# A nanobody against an archaeal flagella cluster protein

The surface this nanobody covered on its target, an archaeal flagella cluster protein, had three parts: an N-terminal strand, a short helix with exposed hydrophobic side chains, and a loop carrying neighbouring glutamates.

Target sequence: MASVENIDEMKSYLTPREENEMTASYQNTTSIACPVCEESFDYLVVCKRPETSLSLGKVMNLCTVTNEDGRLFLFTHE

Starting nanobody: QVQLQESGGGLVQPGGSLRLSCAASGSISDINYMGWYRQTPGNQRELVATIYSFGLTNYADSLKGRFTISRENAENTVYLQMNSLKPEDTAIYYCKYLFGTPGGRLESYWGQGTQVTVSS

Here is the predicted structure of the unmutated complex.
Amino acid sequence: MASVENIDEMKSYLTPREENEMTASYQNTTSIACPVCEESFDYLVVCKRPETSLSLGKVMNLCTVTNEDGRLFLFTHE
Amino acid sequence: QVQLQESGGGLVQPGGSLRLSCAASGSISDINYMGWYRQTPGNQRELVATIYSFGLTNYADSLKGRFTISRENAENTVYLQMNSLKPEDTAIYYCKYLFGTPGGRLESYWGQGTQVTVSS
Repeated sequence: MASVENIDEMKSYLTPREENEMTASYQNTTSIACPVCEESFDYLVVCKRPETSLSLGKVMNLCTVTNEDGRLFLFTHE
Repeated sequence: QVQLQESGGGLVQPGGSLRLSCAASGSISDINYMGWYRQTPGNQRELVATIYSFGLTNYADSLKGRFTISRENAENTVYLQMNSLKPEDTAIYYCKYLFGTPGGRLESYWGQGTQVTVSS
């Protein structure tokens, strides 16, 4: 279980891709390690609402983090 | 490559405090991840606390509030402040340095470990 702080700072090192009213996605183009599992991740997905719909195009592993405000962050691993 | 020097371990009474230090030297990347793991006999190393060069921190939930990780980037040094120590915190504490290579692969380096003993 991860207790992660200041996760928003990571966005500055990722590449913004898609954003809508429910989520924002950022691609890991700088080979940053996932804070949960310490493996490389493909995307960071920021969930903008406490209740969120996601469409993942394929089966993948997800590492999840909740920040101090209760916002959910997902790290995708293919 | 990268070399890690750990210090600050030792013997302490329950309720006491210790501050561990780990200095990284060599070919230091701008974006890196450093932290502390601990190991008891017969068990695998477990995460204690980690910190990215840009300040993001991660703690084992059970240790949050008692342990604080911090970082001095000018000297590539991370610190672990351990307060309210308990006998179950007795372990070898290892420093880790992790970074991404240009090929997208992650590489890591480990320190030799420093013993922390909390006597009861």

All structures and outcomes here came from a predictive model rather than measurement, and may not reflect real binding.

At the start, the binder's CDR2 paired with the target strand at Ser3 and Glu5 and leaned against the helix. CDR3 lay on the acidic loop, where the binder's Tyr33, Tyr37 and Lys96 converged on target Glu38. Each round changed the best binder so far, the incumbent, and was judged against it.

## CDR2 and CDR3 on either side of the site

Round 1 evaluated Leu56→Val with Leu98→Pro, and the predicted effect on binding was strongly unfavorable. Leu56 had nestled among target Val4, Asn6, Ile7 and Met10, while Leu98 had rested on target Ala33 and Glu38. The variant could not be placed reliably. Valine has less reach and proline restricts the backbone, so either could have been responsible.

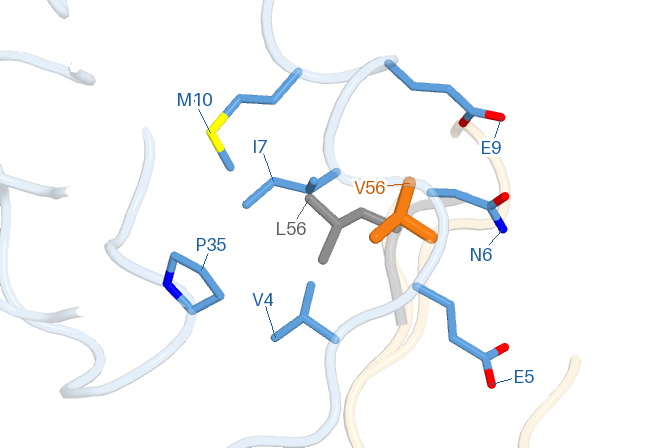
Leu56→Val laid onto the earlier pose near target Val4, Ile7 and Met10, with the old side chain gray, the new one orange and target residues blue. The close-ups each come from a single predicted structure, whose polar contacts are dashed; a bond that most other predictions lack is treated as absent in the text.

Round 2 assessed Leu98→Arg, and the computed verdict was beneficial. Where leucine had only packed, arginine formed a hydrogen bond to the backbone of target Glu38 and a salt bridge with Glu39. A long, positive side chain probably suited this acidic loop, and the variant became the incumbent.

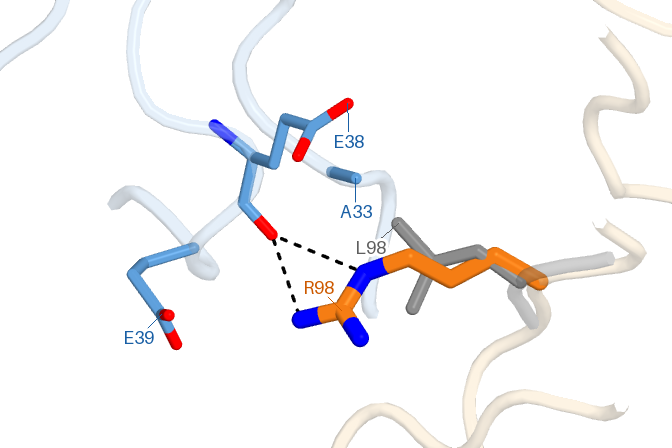
Leu98→Arg beside target Ala33, Glu38 and Glu39.

## Along the target's strand

In round 3, predicted binding after Thr57→Lys was about the same. Both residues bonded to target Glu5 backbone to backbone, which likely explains why the side chain mattered little. The incumbent kept Thr57.

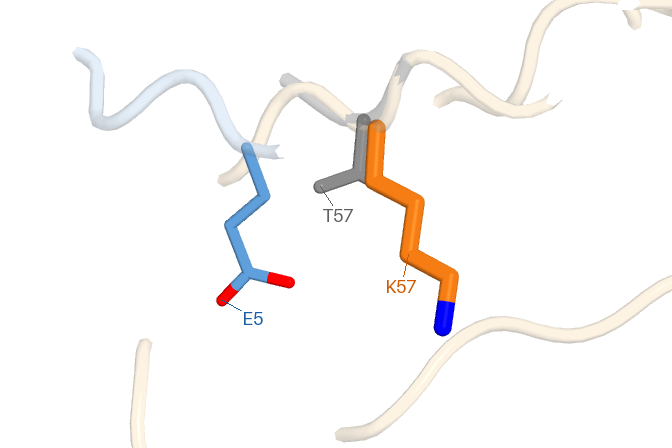
Thr57→Lys beside target Glu5.

Round 4 combined Leu56→Gln with Asn58→Asp, and modelled binding deteriorated sharply. Asn58 had touched target Val4 and hydrogen-bonded to the backbone of Pro35, but now no dependable complex emerged. Added polarity and charge may both have been unwelcome around target Val4, though this round could not separate them.

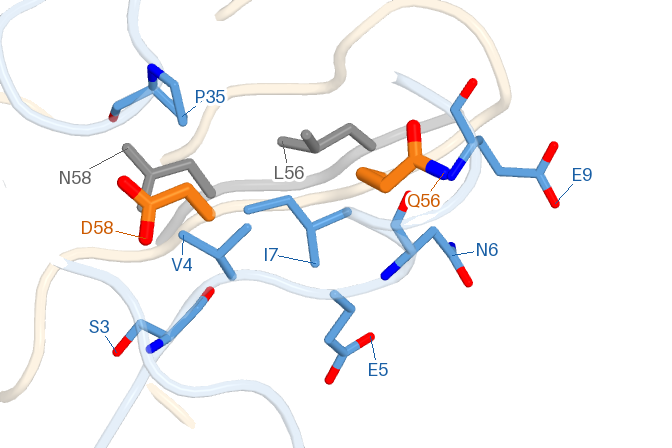
Leu56→Gln and Asn58→Asp laid onto the earlier pose near target Val4, Ile7 and Pro35.

## At the acidic loop

Round 5 tested Lys96→Tyr, and the prediction was strongly unfavorable. Lysine had formed a salt bridge with target Glu38, and the variant had no trustworthy placement. A bulky, neutral ring presumably could not stand in for that charge.

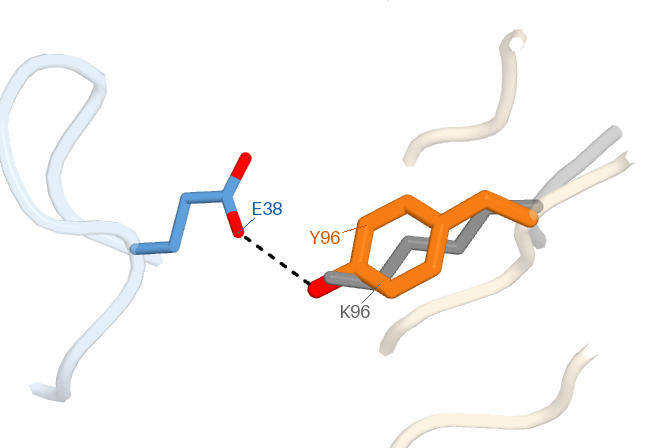
Lys96→Tyr beside target Glu38.

For Arg98→Gly in round 6, the computed verdict was detrimental. Glycine made no lasting contact with the target, so the likely cost was losing arginine's bonds to target Glu38 and Glu39 with nothing to replace them.

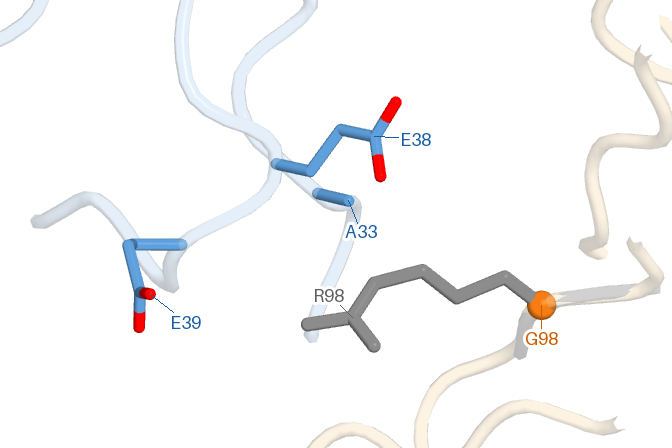
Arg98→Gly near target Ala33, Glu38 and Glu39.

In round 7, expected binding after Gly100→Ser and Gly104→Pro was much weaker. Both glycines had only grazed the target, around Ser31. Ser100 remained marginal, Pro104 held no stable contact, and the binder's Ile31 came away from target Tyr13 and Ile32. CDR3 may have needed glycine's flexibility at one or both positions.

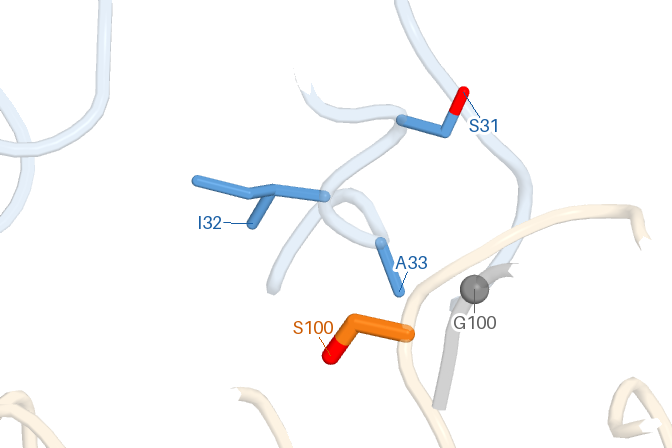
Gly100→Ser near target Ser31, Ile32 and Ala33.

## The hydrophobic patch and the loop's edge

With Leu56→Asn in round 8, predicted binding deteriorated severely, and no convincing arrangement of the two proteins remained. This change stood alone, suggesting that a short, polar amide was a poor substitute for leucine against target Val4, Ile7 and Met10.

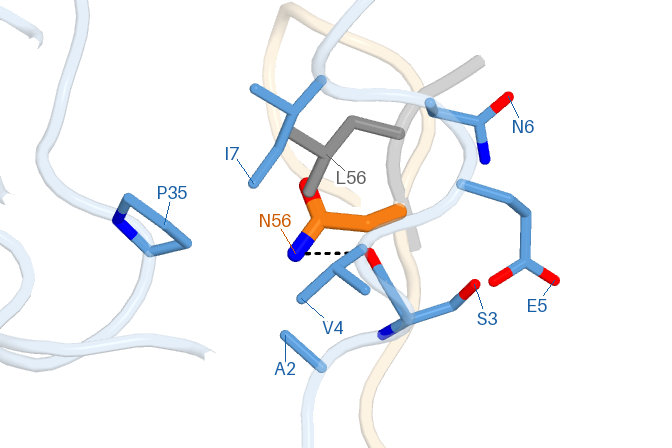
Leu56→Asn near target Val4, Asn6 and Ile7.

Round 9 evaluated Leu106→Tyr, and the modelled effect was unfavorable. Leucine had lain against target Ala33, Glu39 and Ser40. Tyrosine reached target Ser31 and hydrogen-bonded to the backbone of Ile32 and Ala33, but the binder's Arg98 lost its salt bridge to target Glu39. That loss may have outweighed the new bonds.

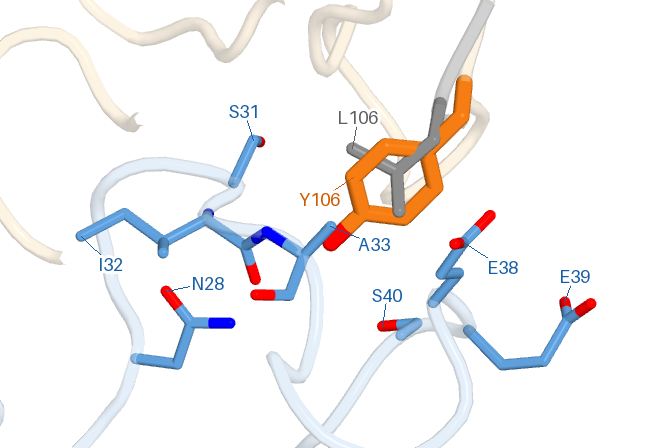
Leu106→Tyr among target Ser31, Ile32, Ala33 and Ser40.

Round 10 paired Leu56→Val with Leu106→Asn, and the computed verdict was detrimental. Valine kept only Ile7 of leucine's target partners, asparagine merely brushed the loop, and the Arg98 salt bridge went again. Thinner packing at either site could have contributed.

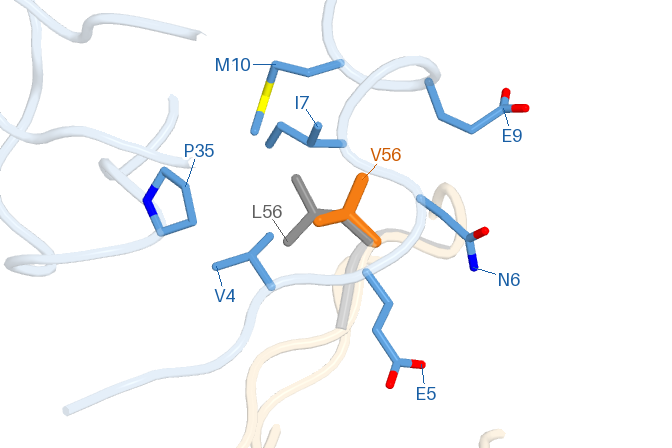
Leu56→Val near target Val4, Ile7 and Met10.

## Between helix and loop

In round 11, predicted binding after Tyr52→Phe was much weaker. The ring still sat on target Ile32 and Pro35 and gained Met10, but without the hydroxyl its hydrogen bond to the backbone of target Ala33 vanished. The Arg98 salt bridge also disappeared. The hydroxyl probably helped hold the binder in register with the loop.

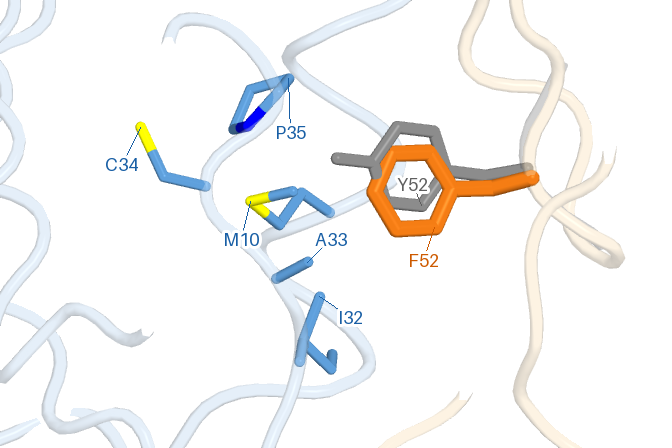
Tyr52→Phe among target Met10, Ile32, Ala33 and Pro35.

Round 12 tried Leu56→Phe, and modelled binding deteriorated greatly. Phenylalanine kept target Ile7 and Met10 but lost Val4 and Asn6. In the binder's CDR1, Ile31 lost its packing while Asn32 picked up loop contacts. Being hydrophobic was apparently not enough at position 56, where shape also seemed to count.

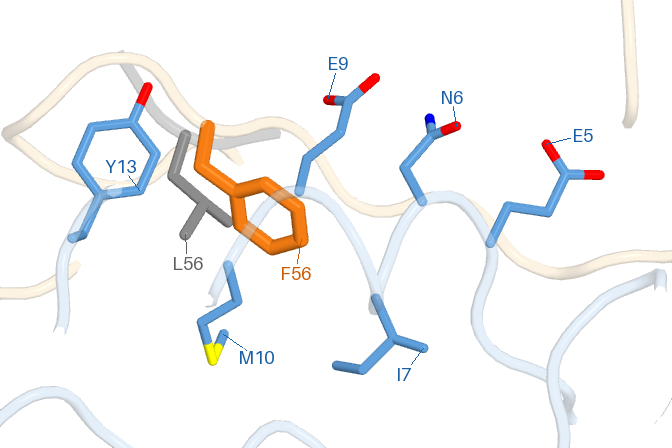
Leu56→Phe near target Ile7, Met10 and Tyr13, with the old binder laid onto the new pose.

Round 13 evaluated Tyr52→Arg, and the prediction was strongly unfavorable. Tyrosine had rested on target Ile32 and Pro35, whereas the variant could not be positioned with confidence. A flexible, charged side chain plausibly fitted this largely nonpolar spot poorly.

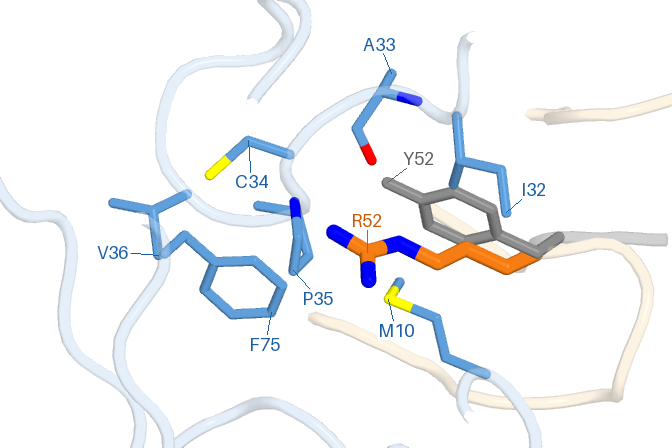
Tyr52→Arg laid onto the earlier pose near target Ile32, Ala33 and Pro35.

## Around target Glu39

For Arg98→His in round 14, the computed verdict was highly detrimental. Histidine, shorter and mostly uncharged, only skimmed target Glu38 and made no salt bridge with Glu39. The contacts did not explain why it cost more than glycine had.

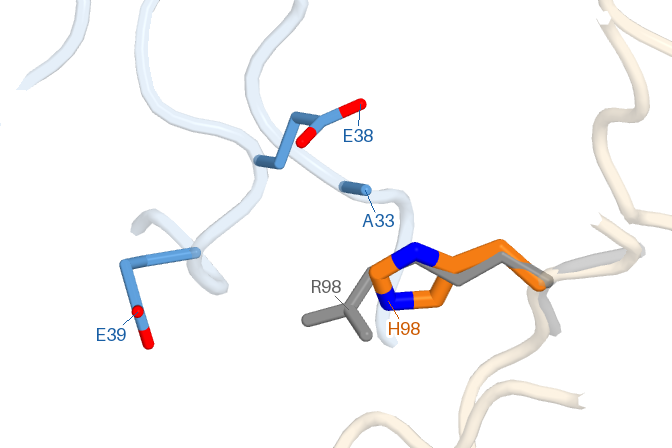
Arg98→His beside target Ala33, Glu38 and Glu39.

In round 15, expected binding after Leu106→Arg was much weaker. The new arginine gave up leucine's packing on target Ala33 and formed a salt bridge with Glu39, while the binder's Arg98 lost its own. The two arginines may have competed for the same carboxylate. The incumbent still carried only Leu98→Arg.

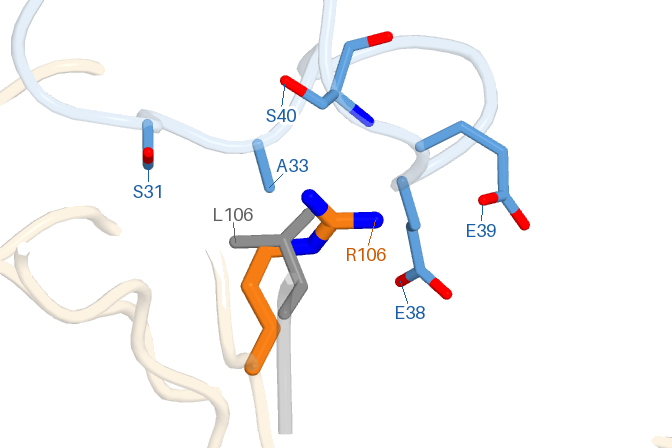
Leu106→Arg near target Ala33, Glu39 and Ser40.

## From the strand across to the loop

With Asn58→Val in round 16, predicted binding improved greatly. Valine gave up the hydrogen bond to the backbone of target Pro35 and instead packed against both Val4 and Pro35. A small hydrophobic side chain likely matched these neighbours better, and valine's preference for strands may have helped. This variant became the incumbent.

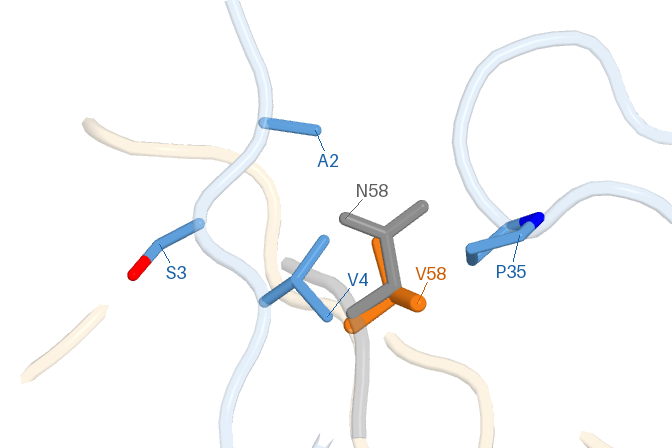
Asn58→Val near target Val4 and Pro35.

Round 17 evaluated Arg98→Gly with Leu106→Ser, and the predicted effect was favorable, so both were kept. Gly98 again made no lasting contact, but Ser106 hydrogen-bonded to the backbone of target Glu38 and to Glu39, arginine's former partners. The binder's Tyr52 gained a bond to the backbone of target Cys34, and its Thr101 one to target Ser40, though some packing on target Ile32 and Met10 was lost.

Glycine alone had been a setback in round 6, so it may have helped here by making room for serine to engage the loop. Serine was never tried alone, however, and Val58 was now present, so neither change could take sole credit.

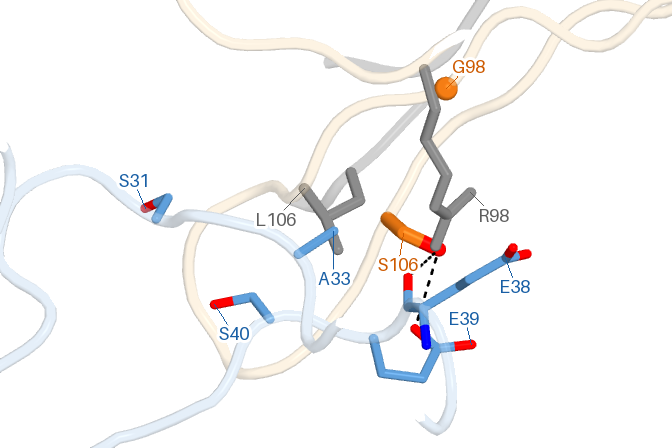
Arg98→Gly and Leu106→Ser near target Glu38, Glu39 and Ser40.

## The whole interface

The best design carried Asn58→Val, Leu98→Gly and Leu106→Ser. It was predicted to bind far better than the starting nanobody, with a confidently modelled interface.

Final nanobody: QVQLQESGGGLVQPGGSLRLSCAASGSISDINYMGWYRQTPGNQRELVATIYSFGLTVYADSLKGRFTISRENAENTVYLQMNSLKPEDTAIYYCKYGFGTPGGRSESYWGQGTQVTVSS

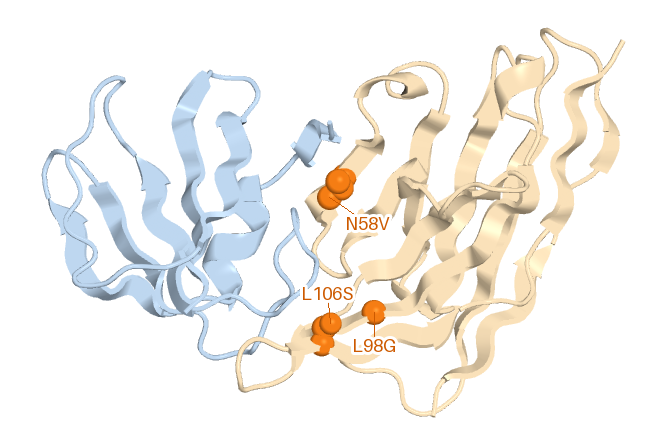
The final complex, with the target pale blue, the binder pale orange and the changed residues Val58, Gly98 and Ser106 as orange spheres.

Along the target's strand and helix, the predictions favored backbone pairing through binder positions 57 and 59, supported by well-fitted hydrophobic side chains: leucine at 56 and valine at 58. Every variant with a smaller, polar or aromatic residue at 56 fared worse. At binder position 52 they favored tyrosine, with a ring for packing and a hydroxyl for the target's backbone, over phenylalanine or arginine.

At the acidic loop, they favored keeping the binder's Lys96 on target Glu38 and giving Glu39 a polar partner, either binder Arg98 or, in the best design, Ser106 alongside Gly98. They argued against histidine at 98, tyrosine or arginine at 106 beside Arg98, and replacing the CDR3 glycines at 100 and 104 together with serine and proline.